# Reading a nanobody interface with Excise

The target is the protein Excise, in a sequence that may cover just one domain: MTRVLDMMTVTEVAEALDIRRQSIYNARSQGGHALFDKGFTLGGRRLMFFREDVENYIRDAATAGQR

The starting binder is a 126-residue nanobody: QVQLVESGGGLVQAGGSLRLSCAVSGRISSTYNMGWFRQAPGKEREFVATISWSSGSTLYADSVKGRFTISRDTAKNMVFLQMNSLKIEDTALYYCAVGDLRKFVDITSASGYAYWGQGTQVTVSS

Here is the predicted structure of the unmutated complex.
């Protein structure tokens, strides 16, 4: 069985962005964040994200920094 | 504040194919997930597939993986479900639905979706 990692946990997202998990939850509470508003749950599990949404966010942030 | 209208249902022989369409009107947010659910008589609504409006990322129920493909056309505000290798067990009323990820939704549960179409009937005969 091949594992397909198309989703990321909130912990994995926090690690990828070098921030604390609480920063993600705080931003969601306030609303309006380009990535953190796109979290979801699966079968009652904790907050998760599509990997492509995270990667797009990182790419967009790198592009905006070059402008 | 969205309205959903499904089309493309019908009668098809087992092994055949059908393509369902869902026209989405109103304001569509990048935080929306578009889903297909189905309900056979006497059963609860069952998750089929979902797609992120912004990224196109997908998730499928195990029962339809490899046979069904969800897609969206952001220019035409359409969601599609291509159904191949249809089985008698796929007979159901198919619903298009929208959930807002801002609302802490379970994307595989009907309760995670706030807006629903009226459904389109798919009947698979032997």
């Amino acid at each position: 069985m091949t594992r397909v990692l198309d989703m990321m946990t909130v912990t994995e997202v926090a690690e990828a962005l070098d921030i604390r998990r609480q920063s993600i939850y705080n931003a969601r509470s306030q609303g309006g964040h380009a990535l953190f508003d796109k979290g979801f749950t699966l079968g009652g599990r904790r907050l998760m994200f599509f990997r492509e949404d995270v990667e797009n966010y990182i790419r967009d942030a790198a592009t905006a920094g070059q402008r | 504040q969205v309205q959903l209208v499904e089309s493309g249902g019908g009668l098809v022989q087992a092994g055949g194919s059908l393509r369902l369409s869902c026209a989405v009107s109103g304001r569509i947010s990048s935080t929306y997930n578009m889903g297909w659910f189905r309900q056979a008589p006497g059963k609860e609504r069952e998750f089929v597939a979902t797609i992120s409006w912004s990224s196109g990322s997908t998730l499928y129920a195990d029962s339809v993986k490899g046979r069904f493909t969800i897609s969206r056309d952001t220019a035409k505000n359409m969601v599609f479900l291509q159904m191949n290798s249809l089985k008698i067990e796929d007979t159901a009323l198919y619903y298009c639905a929208v959930g807002d990820l801002r609302k802490f939704v379970d994307i595989t549960s009907a309760s995670g979706y706030a807006y629903w179409g009226q459904g389109t009937q798919v009947t698979v005969s032997s």

Residues are numbered sequentially along each chain, not by an antibody scheme. All structures and effects come from a model's assessment of the predicted interface, with nothing measured.

The nanobody's CDR3 follows a target loop, where binder V105 and I107 hydrogen-bond backbone to backbone with target T41. CDR2 covers target M7 and F50 and reaches K38, E52 and D53, while T31 of CDR1 rests against target D37. Each candidate is compared with the parent, the best design up to that point.

## S57L

Binder S57, in CDR2, lies against F50 on a target strand. Would a greasier leucine suit that aromatic neighbor?

Result: The candidate is predicted to bind far worse. The model cannot place it reliably, perhaps because leucine needs more room than this spot offers.

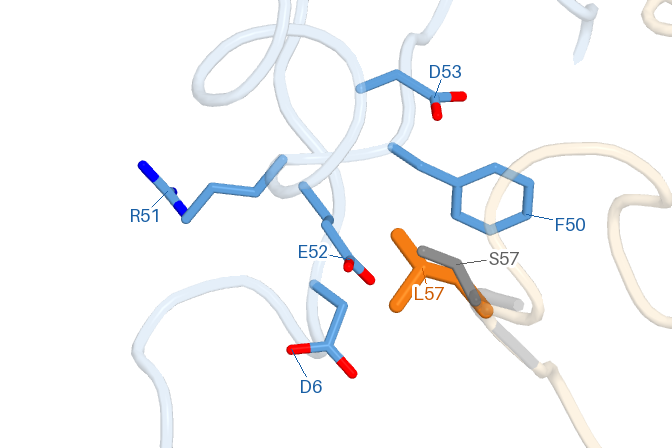
S57L beside target F50, R51, E52 and D53, with the old side chain gray, the new one orange and target residues blue. In every panel, a dashed line is a polar contact in that particular model; some don't hold up in repeat predictions, and the text doesn't count them.

## L101V

In CDR3, L101 leans on target K38, and its backbone hydrogen-bonds to target R28. What happens with the shorter valine?

Result: Computed binding drops sharply. V101 touches target K38, G39 and F40, but the R28 bond goes. So do the contacts of binder L59 with target M7 and binder I107 with target F50, and a bond from binder D106 to target T41. Valine's branching near the backbone may shift the whole fit.

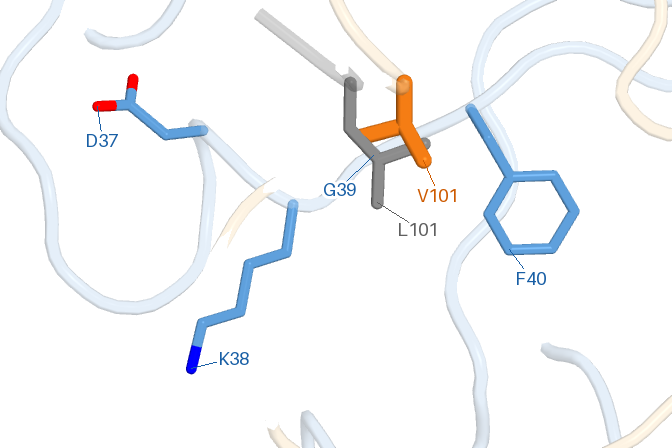
L101V with target D37, K38, G39 and F40.

## R102L

Binder R102 meets target D37 through close contact, a backbone hydrogen bond and a salt bridge. Can leucine stand in?

Result: R102L is a much poorer predicted binder, with no dependable placement. Leucine probably lacks the reach and positive charge that suit this acidic neighbor.

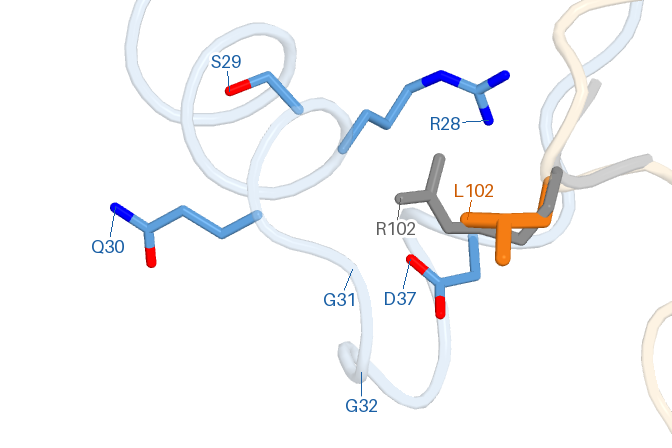
R102L near target R28, Q30 and D37.

## R102Y

Tyrosine is large and can donate a hydrogen bond. Could it take over R102's pairing with target D37?

Result: The mutation is predicted to diminish binding greatly, and the complex is again uncertain. Size and a polar tip seem insufficient to replace a flexible, charged arginine.

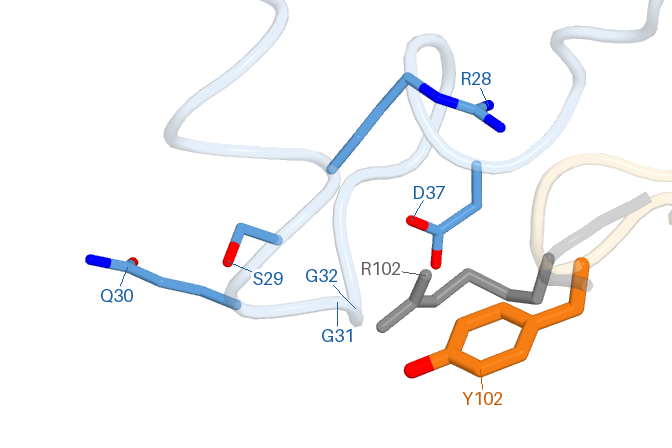
R102Y near target R28, Q30 and D37.

## S54G

S54 in CDR2 hydrogen-bonds to target K38 and D53. How much does its small side chain matter?

Result: Computed binding goes down. G54 makes no consistent contact with the target, which suggests that serine's hydroxyl helps secure the loop.

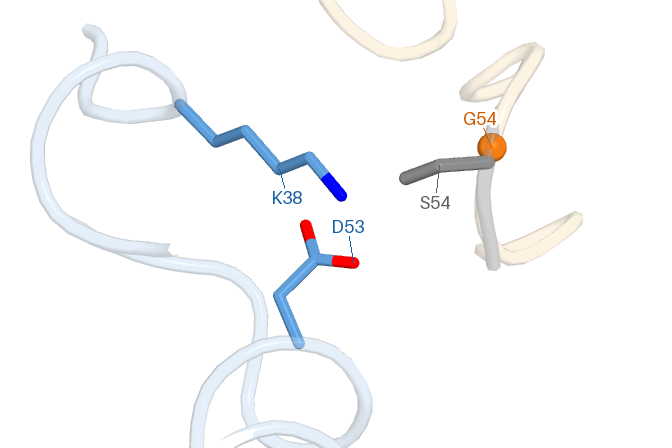
S54G with target K38 and D53.

## S57L and L101V

This candidate changes both S57, against target F50, and L101, which meets target K38 and R28. Can the two mutations compensate for each other?

Result: The pair is predicted to bind far worse, and no reliable arrangement emerges. That agrees with each mutation's effect alone.

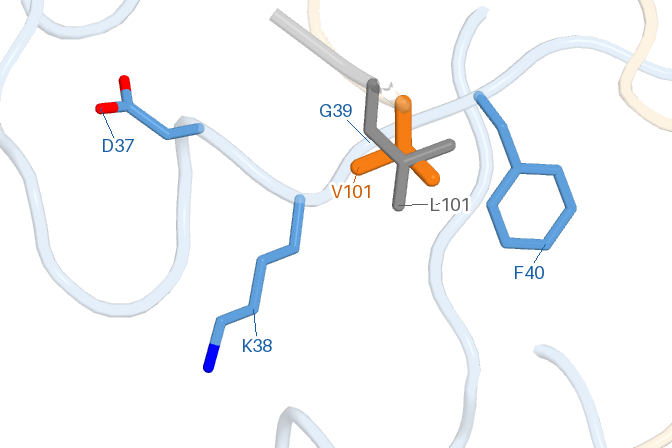
L101V near target D37, K38, G39 and F40, with the variant laid onto the parent's pose.

## S52E and F104G

Binder S52 in CDR2 contacts target F50, while F104 in CDR3 only grazes target R28 and T41. What follows from adding an acid at the first and removing the ring at the second?

Result: The candidate is predicted to bind better and becomes the parent. Binder E52 keeps the F50 contact, and G104 brushes target R28, G39 and T41. The contacts do not explain the gain: the new acid lies near like-charged target D53, and binder S54 and S55 lose their bonds to D53. Glycine may let CDR3 settle, but neither mutation can be credited separately.

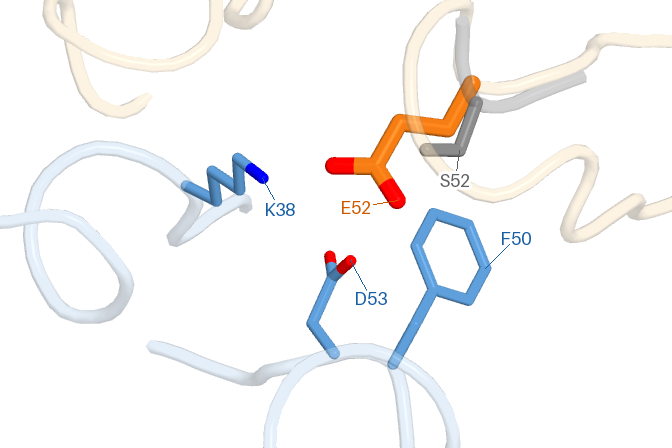
S52E with target K38, F50 and D53.

## R102Q and D106M

In this parent, binder R102 touches target D37 and uses its backbone to bond with D37 and R28. Binder D106 contacts target T41 and L42 and hydrogen-bonds to T41 and the backbone of G43 and G44. Will neutral side chains serve?

Result: Computed binding falls steeply, leaving the placement unresolved. Methionine is poorly equipped for aspartate's hydrogen bonds and glutamine lacks arginine's charge, so either could be responsible.

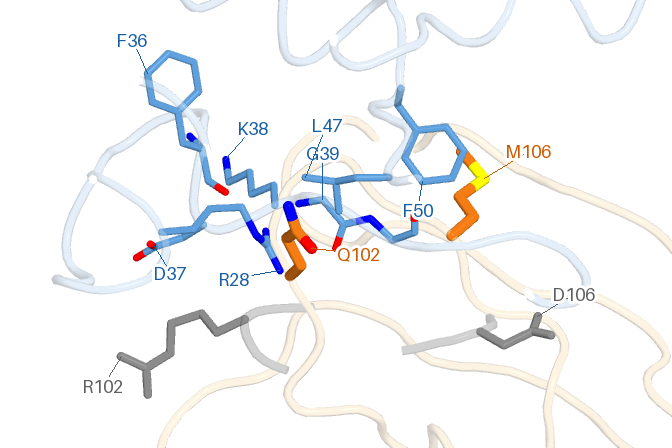
R102Q and D106M with target R28, D37, K38 and F40, the variant laid onto the parent's pose.

## L101M and R102M

Binder L101 now rests against target K38 and F40, next to R102 at target D37 and R28. How do two flexible methionines fare?

Result: They make a much poorer predicted binder, which the model cannot position with confidence. Losing arginine could be enough, given the earlier substitutions there, so methionine's effect at 101 remains unclear.

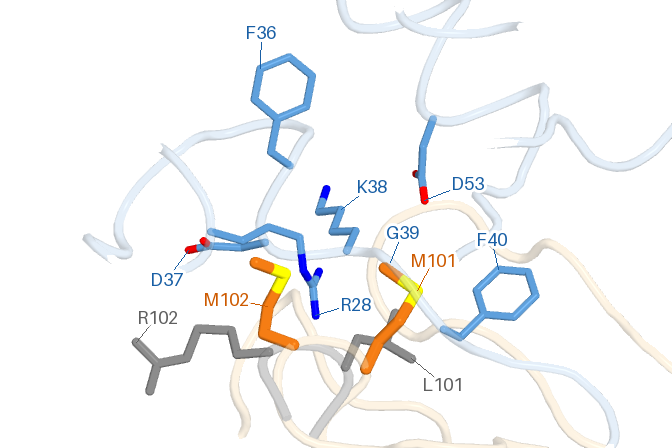
L101M and R102M near target R28, D37, K38 and F40, the variant laid onto the parent's pose.

## L101R and D106F

Arginine replaces the leucine against target K38 and F40, and phenylalanine replaces the aspartate along target T41 to G44. Does the extra bulk fit?

Result: The pair is predicted to diminish binding severely, with no trustworthy complex. Arginine might repel target K38, and phenylalanine's side chain cannot hydrogen-bond to the loop, but their effects are not separated.

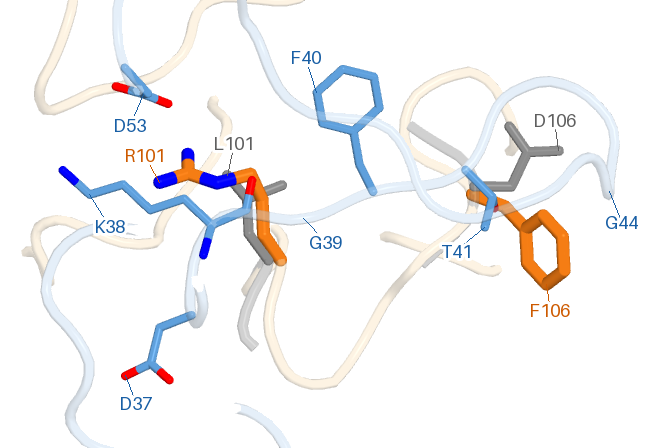
L101R and D106F with target K38, F40, T41 and G44, the variant laid onto the parent's pose.

## N33M

N33 in CDR1 makes only glancing contact with target F50. What does a longer, nonpolar side chain do here?

Result: N33M is predicted to boost binding and is carried forward with S52E and F104G. M33 settles against F50, and binder D106 gains contact with target G43. Methionine's flexible, sulfur-containing chain probably reaches and complements the ring better than asparagine does.

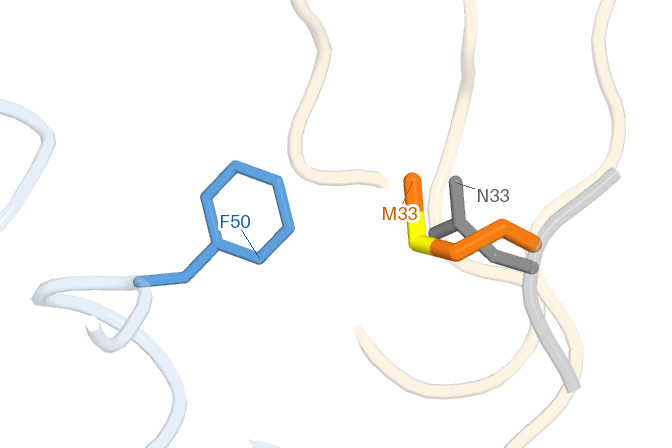
N33M beside target F50.

## E52F

Binder E52 touches target F50 and sits near the negative charge of target D53. Would an uncharged ring be a better neighbor?

Result: Computed binding goes far down, and the model finds no convincing placement. The ring may be too bulky for a space that accepts serine or glutamate.

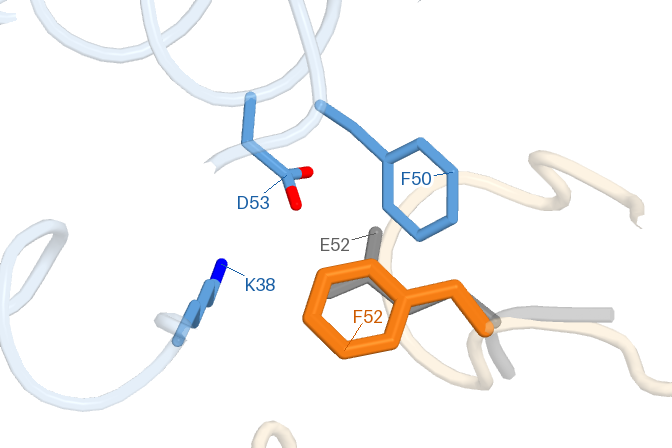
Binder E52F with target K38, F50 and D53.

## E52Y and L101R

Tyrosine replaces binder E52, near target F50 and D53, while arginine replaces L101, against target K38 and F40. Can these side chains find polar partners?

Result: This candidate is predicted to bind much worse, and its position is uncertain. Crowding at 52 would match the phenylalanine outcome, although R101 may also contribute.

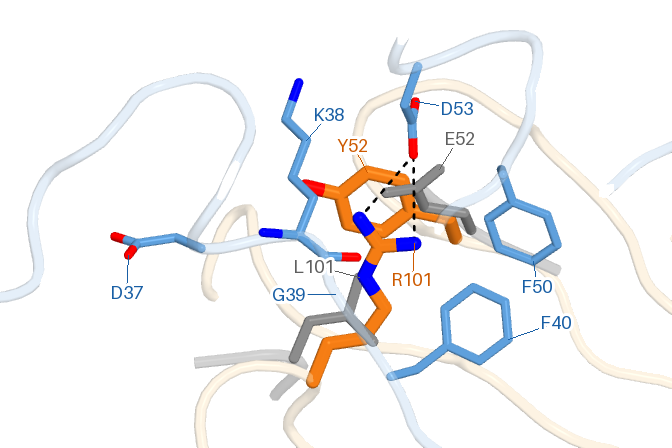
Binder E52Y and L101R near target K38, F40, F50 and D53.

## V105A

Binder V105 hydrogen-bonds to target T41 through its backbone. Does trimming its side chain matter?

Result: Predicted binding is about the same, so the parent keeps valine. A105 retains the backbone-to-backbone bond, though its other bond to T41 is lost. This position appears to work mainly through its main chain.

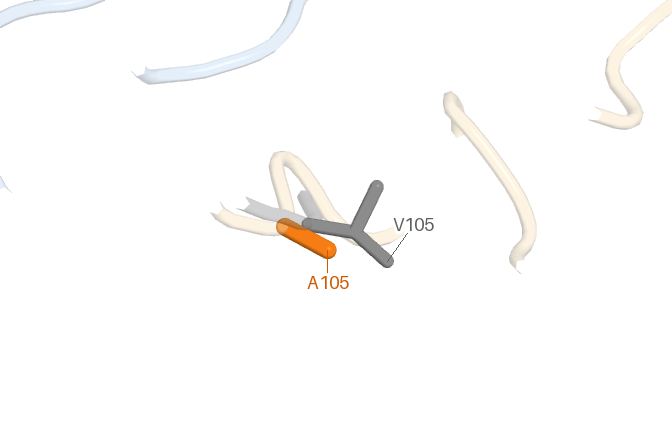
V105A, with no target residue close enough to be drawn.

## L101P and D106N

Binder L101 contacts target K38 and F40. Binder D106 lies against target L42 and G43 and bonds to T41, G43 and G44. What do a rigid proline and a neutral amide change?

Result: The candidate is a far poorer predicted binder. P101 merely skims target R28 and D37 to G39. N106 keeps the T41 and G43 bonds but loses the G44 bond and the close packing, and binder I107 loses target L42. Both mutations plausibly loosen CDR3's hold.

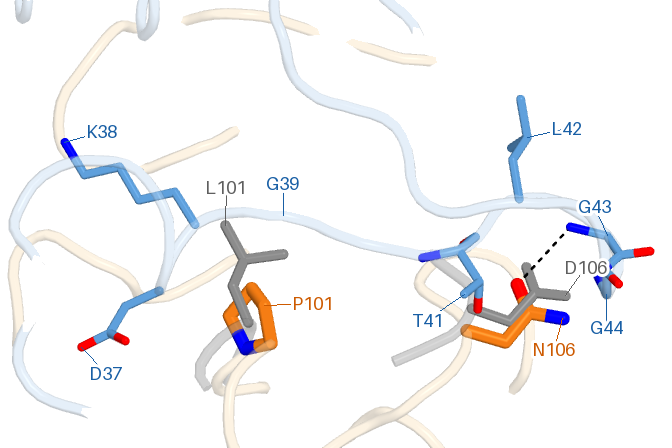
L101P and D106N with target K38, T41, L42, G43 and G44.

## S57N and D106F

Asparagine replaces binder S57 at target F50, and phenylalanine replaces binder D106 along target T41 to G44. Can new packing do the work of hydrogen bonds?

Result: Computed binding declines steeply. N57 still meets F50 and F106 touches T41 and G44, but position 106's hydrogen bonds vanish, as does one from binder V105 to T41. Those losses are a likely cause, though S57N may share responsibility.

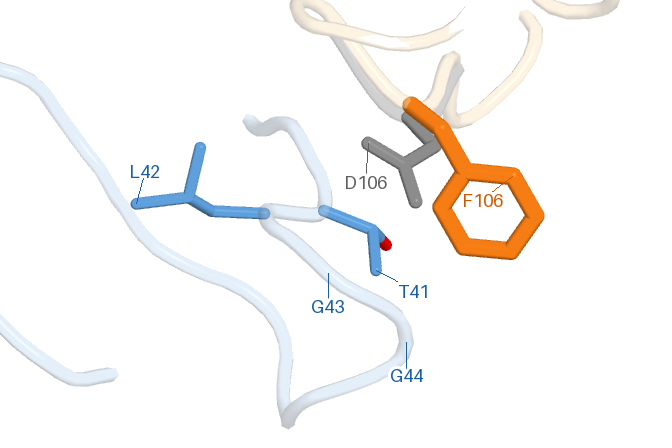
D106F with target T41, L42, G43 and G44.

## What the predictions favor against Excise

The best design carries N33M, S52E and F104G. It is predicted to bind far better than the start, and its interface is modelled with confidence: QVQLVESGGGLVQAGGSLRLSCAVSGRISSTYMMGWFRQAPGKEREFVATIEWSSGSTLYADSVKGRFTISRDTAKNMVFLQMNSLKIEDTALYYCAVGDLRKGVDITSASGYAYWGQGTQVTVSS

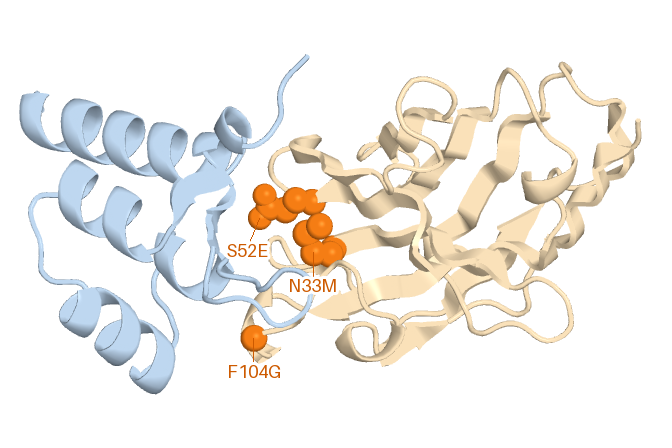
The final complex, with the target pale blue, the binder pale orange and side chains that differ from the start as orange spheres.

The predictions favor a CDR3 that follows the target loop from F40 to G44. Binder V105 and I107 pair with the backbone of target T41, and alanine also serves at 105. I107 covers target F40 and L42, D106 bonds to the backbone of G43 and G44, and T108 bonds to G43. Aspartate appears to suit 106, though it is only ever replaced alongside another mutation.

Nearby, the binder does best with leucine at 101 against target K38 and F40, and arginine at 102 against target D37. The final model lacks that arginine's salt bridge, so charge pairing may not be its whole role.

Around target F50, the predictions favor flexible, nonpolar methionine at binder 33 and small serine at 57. Binder S54 supplies a hydrogen bond to target K38, and L59 covers target M7. Glutamate at binder 52 and glycine at 104 are supported only as a pair.

The binder changes to avoid are aromatic rings at 52, leucine at 57, glycine at 54, valine at 101, and uncharged replacements at 102 or, less certainly, 106.